A nanobody against a VOC domain-containing protein

The surface covered by the nanobody was a stretch of β-strands and bordering loops on a VOC domain-containing protein from Methanobacteriaceae. It mixed tyrosines and aliphatic side chains with polar and charged groups. All structures and outcomes described here were computed, not measured.

Target sequence: MKIKYNTMIVKNMDESLKFYTETLDFEIDSQYDLPQAKIILLKGEGDAMIELIQNKVHETGLYSIGMDVEDMNAEVEKLKSRGIEFVMEPVDINAGSMALFKDPNGVNIVLVKHS

Starting nanobody: QVQLVESGGGLVQAGGSLRLSCAASGFTFYRRIIGWYRQAPGKEREFVAAIFAHIGLTYYADSVKGRFTISRDNAKNTVYLQMNSLKPEDTAVYYCAVIKPKSYDRKEDYDYWGQGTQVTVSS

Modelled complex:
Amino acid sequence: MKIKYNTMIVKNMDESLKFYTETLDFEIDSQYDLPQAKIILLKGEGDAMIELIQNKVHETGLYSIGMDVEDMNAEVEKLKSRGIEFVMEPVDINAGSMALFKDPNGVNIVLVKHS
Amino acid sequence: QVQLVESGGGLVQAGGSLRLSCAASGFTFYRRIIGWYRQAPGKEREFVAAIFAHIGLTYYADSVKGRFTISRDNAKNTVYLQMNSLKPEDTAVYYCAVIKPKSYDRKEDYDYWGQGTQVTVSS
């Protein structure tokens, strides 16, 4: 599996964006334009991205790690055999599939197979 | 192939509750924002609530905050809007929509909309 997205909750998007784009030279890849939400996807030199989400309800810090998988069923069977309990088991639809479990620290681990 | 089907609308007295459902097909919830919007007669469509569905983060318009709750059931590929303490000004057609990210090209980005479900709150 490949690490694709590292999602972090921030309290102040302008401050965080300045840090990543001006101090660390990251580029904005994309953003969601919602009246009550600020979500920005950042890219650096590697394939993995940083996703910043402004949300005042949740604590700041690492919230989720998104991972691309090639064979969802094989990965899920392997992880179950190793004692993983899925919060959400994969639903296989024509557009792809997604599964969710937690790491030992409560971080959301999201597995994605693209169609 | 993307389909959004709203249900759960109806007539309710002020102070009452309704639960709307948005059943989605043709896509996974991964990196999708599912939103509820509403349009009253003679008014522009307005944002109500949204969920970043694969991770469960939620967002609300100020006018509904504390009264409405958006949630999802990823196994059923369905998003819900629980509407409590309903007021006559909540009367509208409620639409479900999928929102995709913008890549700095400045396009309007509601990928897909449902047909809508009527909510009528009587005084």

Round 1 made Y30S in CDR1, the first binding loop. Of the variant and the baseline (the best design so far), the baseline was by far the better predicted binder. Binder Tyr30 had lain against target Tyr5, Met98, Val112 and His114. Serine probably could not cover this largely nonpolar patch, and no reliable pose emerged.

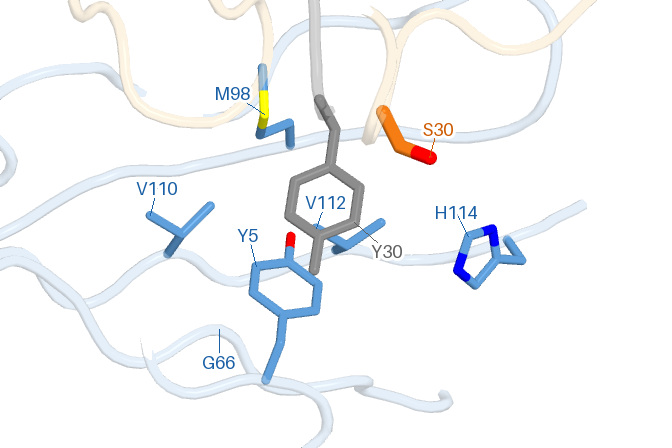
Y30S near target Tyr5, Met98 and Val112, with the old side chain gray, the new one orange and target residues blue. In every panel, a dashed line is a polar contact in that particular model; a bond that most other predictions lack is treated as absent in the text.

Round 2, Y30T+R31Y, was classed as reducing predicted affinity. Besides the Tyr30 ring, the binder gave up Arg31, which had touched target Tyr5, made a backbone hydrogen bond to Tyr32 and formed a salt bridge with Glu51. The variant's placement was uncertain, and neither mutation could be blamed alone.

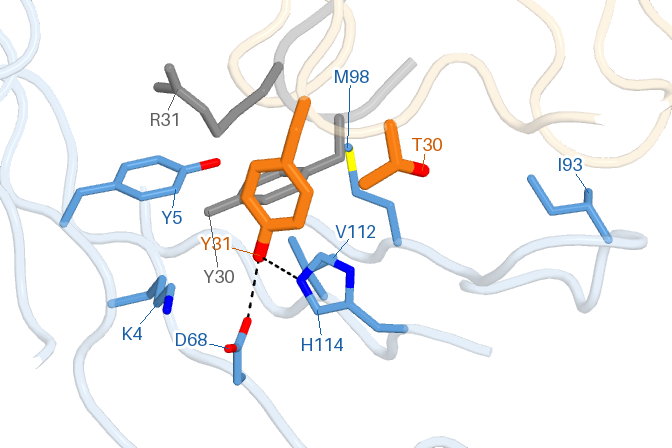
Y30T+R31Y near target Tyr5, Met98 and Val112.

In round 3, Y104R+K107P in CDR3 improved on the baseline in predicted binding and was carried forward. Binder Tyr104 had rested on target Ile28, whereas Arg104 made no lasting contact, nor did either residue at 107. Binder Ser103 gained target Ser30, while binder Leu57 lost target Tyr63. These contacts did not explain the gain, though proline may have stiffened the loop.

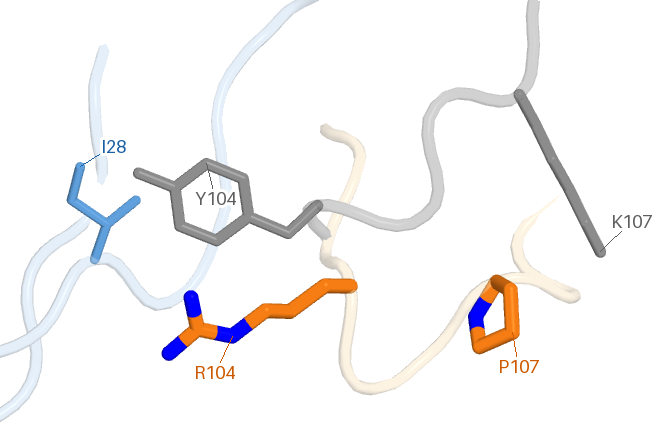
Y104R+K107P with target Ile28.

Round 4 compared I55L in CDR2 with the baseline; the better predicted binder was the variant, which became the new baseline. Binder Ile55 had touched target Ile53 and Tyr63, while leucine touched Tyr63 and Ser64. Binder Leu57 also regained target Tyr63, suggesting that moving the side-chain branch let both leucines fit around that ring.

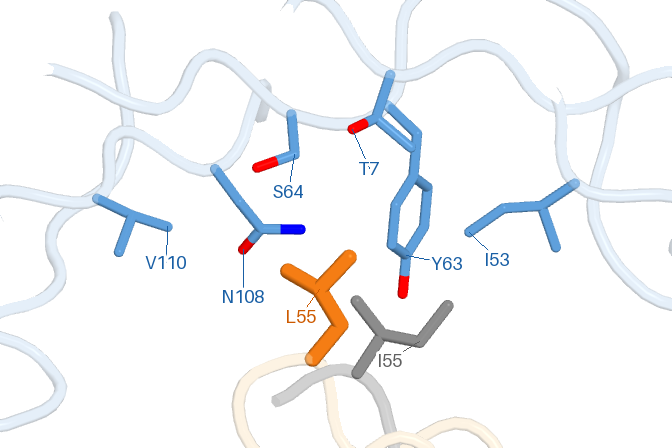
I55L near target Ile53, Tyr63 and Ser64.

Round 5, Y30F+R31F, was classed as sharply lowering predicted affinity. No dependable pose was found. The binder kept a ring at 30 but lost its hydroxyl, together with the charge at 31 that had paired with target Glu51. Aromatic bulk alone apparently did not suffice for this pair.

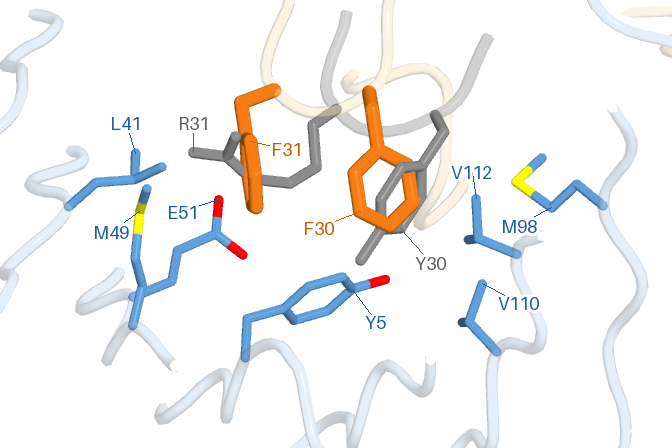
Y30F+R31F near target Tyr5, Glu51 and Met98.

In round 6, F29L+L57T was a step backward in modelled binding. Binder Phe29 had only grazed target Met98, and leucine there held no contact. Binder Thr57 traded leucine's packing on target Ile53 and Tyr63 for a hydrogen bond to Asn55, and the pose shifted. The new bond may not have repaid the lost nonpolar contact.

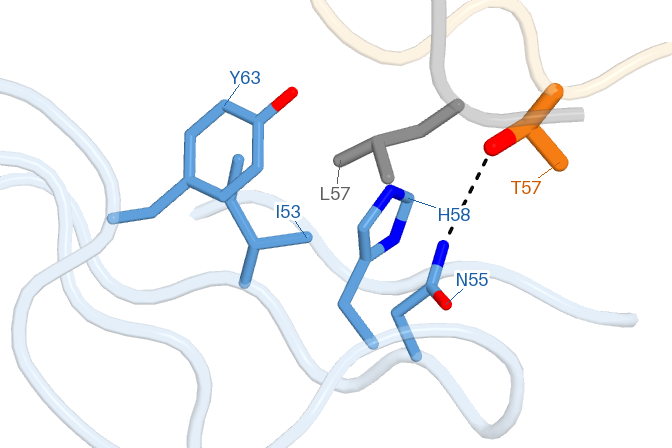
L57T near target Ile53, Asn55 and Tyr63.

Round 7 set R31D against the baseline, which was predicted to bind far better. Binder Arg31 had lain along target Tyr5 and Leu41 while pairing with Glu51. The variant could not be placed reliably, but a short, negative aspartate would plausibly lose the packing and repel the glutamate.

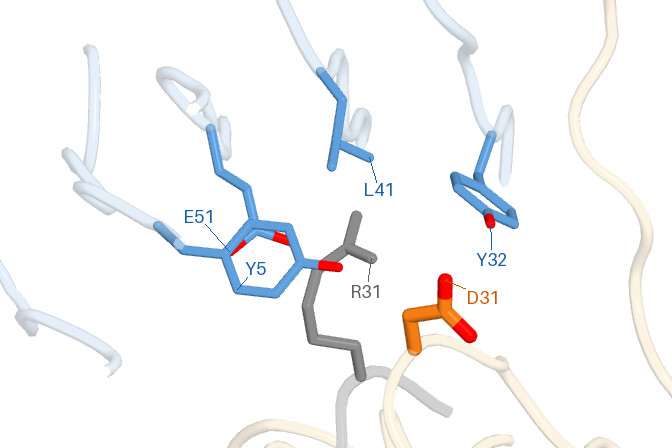
R31D near target Tyr5, Tyr32, Leu41 and Glu51.

Round 8, L57G, was predicted to be strongly affinity-reducing. Glycine removed the binder side chain that had covered target Ile53 and Tyr63, leaving no convincing pose. It may also have loosened CDR2.

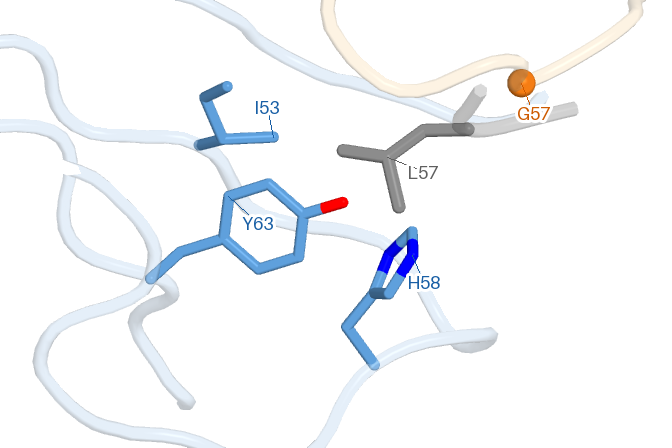
L57G near target Ile53, His58 and Tyr63.

In round 9, I33S+F52M was a large step backward in predicted binding. Binder Ile33 had met target Tyr32 and Leu34, and binder Phe52 had spanned target Tyr32, Ile39, Glu51 and Ile53. A small polar residue and a flexible chain probably filled this shared patch poorly, although the pose was too uncertain to tell.

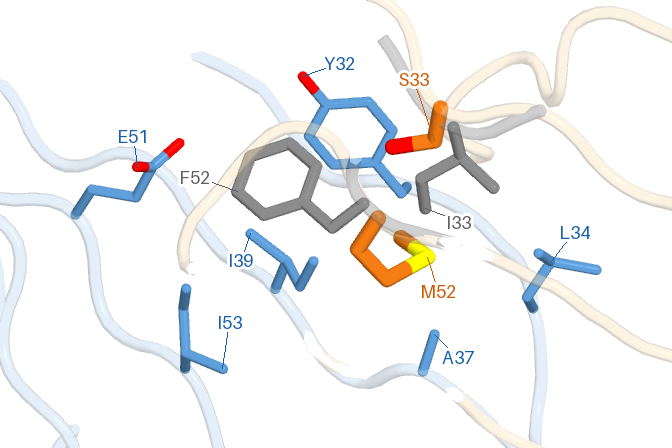
I33S+F52M laid onto the earlier design's pose, near target Tyr32, Leu34, Ile39 and Ile53.

Round 10 tested F29W+L55A, and the baseline was much the better predicted binder. Binder Trp29 found no steady partner, while Ala55 still touched target Tyr63 and made a backbone hydrogen bond to it, but no longer reached Ser64. Binder Thr28 and His54 lost target Ile93 and Val110, respectively. Either added bulk at 29 or lost bulk at 55 could have been responsible.

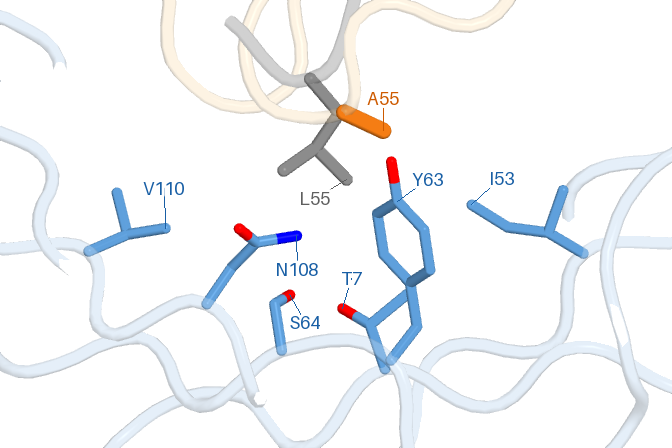
L55A near target Tyr63 and Ser64.

Round 11, F27V+I33P, was classed as greatly reducing computed affinity. Binder Phe27 had only brushed target Ile93 and Ala95, whereas binder Ile33 had sat against target Tyr32 and Leu34. Proline, which lacks an amide hydrogen, may have distorted the backbone, but there was no trustworthy pose and neither mutation was tested alone.

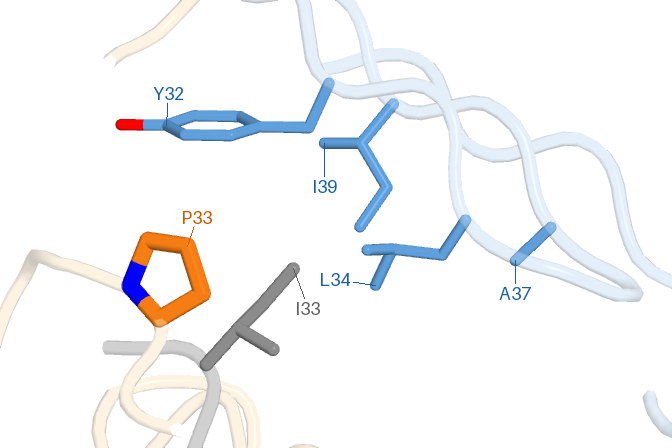
I33P near target Tyr32 and Leu34.

In round 12, Y30S, now on the updated baseline, was again a major setback in predicted binding. Ser30 kept none of the tyrosine's contacts with target Tyr5, Met98, Val110 and Val112. The pose shifted, binder Thr28 left target Ile93 and Gly96, and binder Arg31 lost its salt bridge, suggesting that the ring also positioned its neighbors.

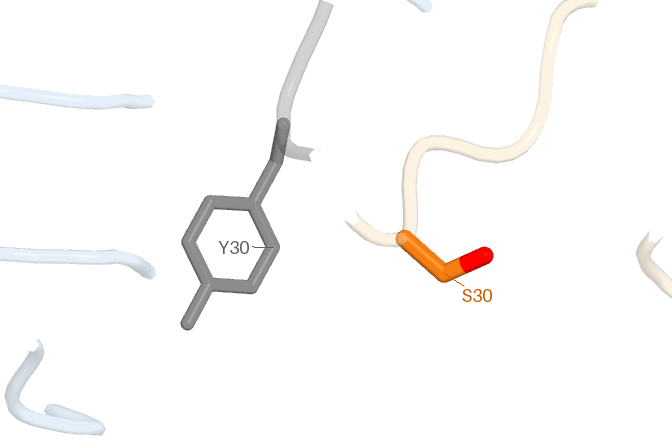
Y30S with the old binder laid onto the new pose and no target residue close enough to draw.

Round 13 compared I33V with the baseline; neither was the clearly better predicted binder, so the baseline stayed. Valine still met target Tyr32 and Leu34, although binder Phe52 lost contact with that tyrosine. A slightly smaller branched side chain seemed sufficient.

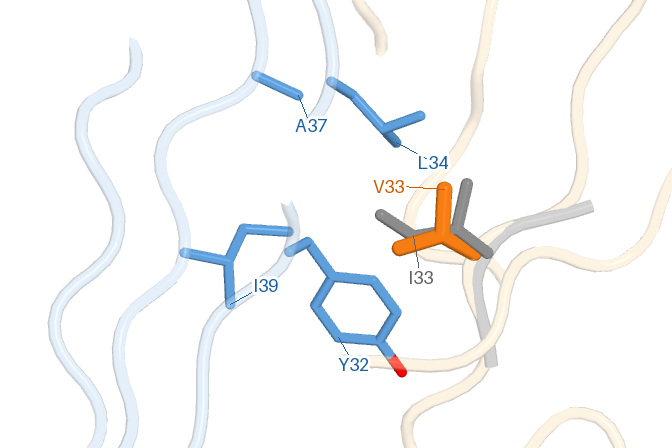
I33V near target Tyr32, Leu34 and Ile39.

Round 14, K100R in CDR3, was predicted to be affinity-enhancing and joined the baseline. Lysine had skimmed target Tyr32, and arginine only skimmed Gln31 and Tyr32. The benefit may have been indirect, since binder Ile99 now settled on target Tyr32. It came despite binder Asp111 approaching the like charge of target Asp33.

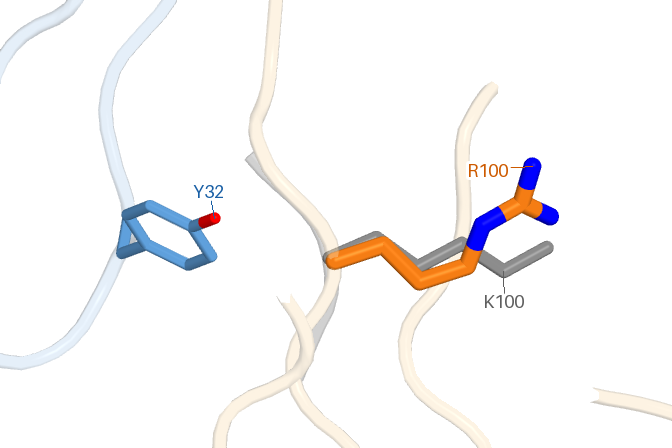
K100R near target Tyr32.

In round 15, P101G fell far behind the baseline in modelled binding. Binder Pro101 had pressed against target Tyr32, while glycine made only glancing contact with it and Gln31. Binder Phe52 also lost that tyrosine. Proline probably supplied both a nonpolar surface and loop rigidity.

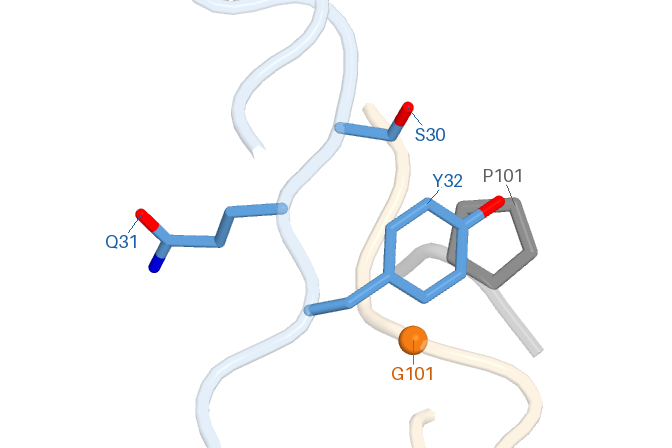
P101G near target Ser30, Gln31 and Tyr32.

Round 16 introduced D105Y, and the better predicted binder was the baseline. Binder Asp105 had formed a salt bridge with target Lys43. Tyrosine instead lay against target Asp29 and Lys43 and hydrogen-bonded to Glu27, while binder Ile99 left target Tyr32. The new contacts apparently did not make up for those lost.

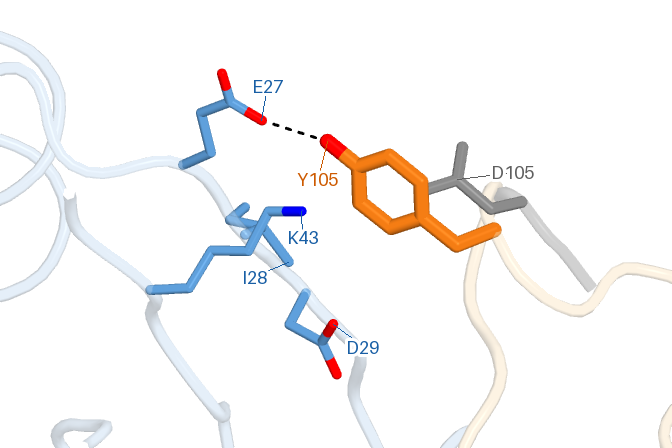
D105Y near target Glu27, Asp29 and Lys43.

Round 17, F52A+R104I, was classed as lowering predicted affinity. Binder Ala52 retained none of the ring's contacts with target Tyr32, Ile39, Glu51 and Ile53, and the salt bridge from binder Arg31 disappeared. Binder Ile104, replacing an unengaged arginine, scarcely reached target Ile28 and Asp29. The missing ring was the likelier cause, though it was not isolated.

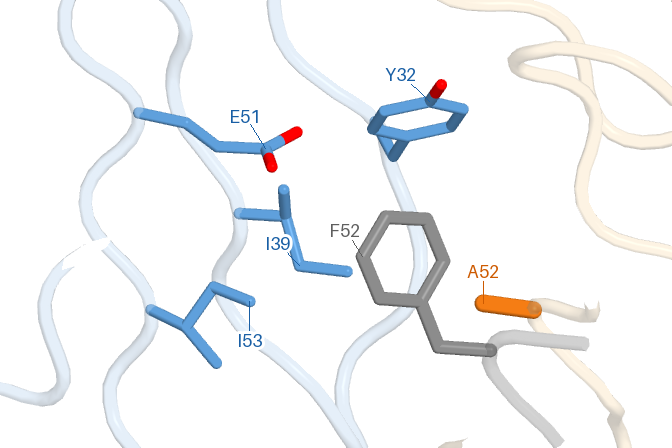
F52A near target Tyr32, Ile39, Glu51 and Ile53.

In round 18, Y30R was a large loss in predicted binding. Arginine touched only target His114, leaving the patch of Tyr5, Met98, Val110 and Val112, and binder Thr28 lost target Ile93 and Gly96. A long, charged side chain seemed no substitute for the ring.

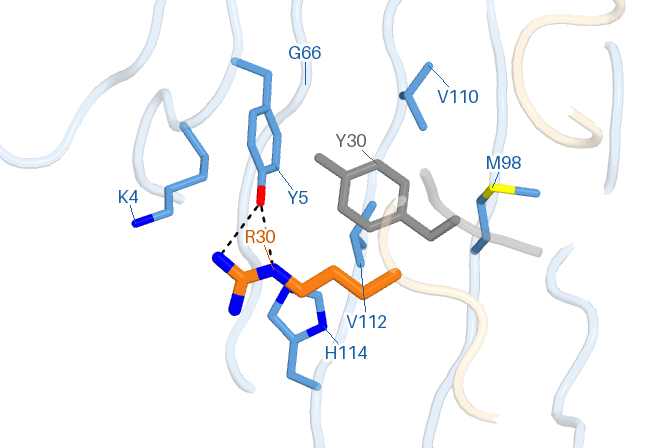
Y30R near target Tyr5, Met98, Val112 and His114.

The best design overall carried I55L+K100R+Y104R+K107P and was predicted, with a confidently modelled interface, to bind far better than the starting nanobody.

Final nanobody: QVQLVESGGGLVQAGGSLRLSCAASGFTFYRRIIGWYRQAPGKEREFVAAIFAHLGLTYYADSVKGRFTISRDNAKNTVYLQMNSLKPEDTAVYYCAVIRPKSRDRPEDYDYWGQGTQVTVSS

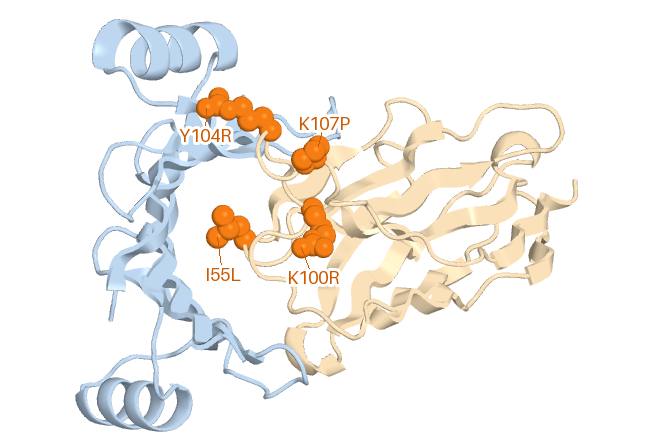
The final complex, with the target pale blue, the binder pale orange and side chains that differ from the start as orange spheres.

The predictions favored a binder that covered the target's nonpolar patches and paired with nearby charges. In CDR1, that meant tyrosine at 30 over target Tyr5, Met98, Val110 and Val112, arginine at 31 for target Glu51, and isoleucine or valine at 33 against target Tyr32 and Leu34. In CDR2, it meant leucines at 55 and 57 around target Tyr63 and, judging from paired mutations only, phenylalanine at 52. In CDR3, it meant proline at 101 on target Tyr32 and aspartate at 105 for target Lys43, supported by binder Arg100 and the Arg104 and Pro107 pair, which made little or no direct contact.

The predictions disfavored cutting the packing side chains down to serine or glycine, putting arginine at 30, and giving up either salt bridge. Their gains came from conservative exchanges and from changes at the edge of the interface.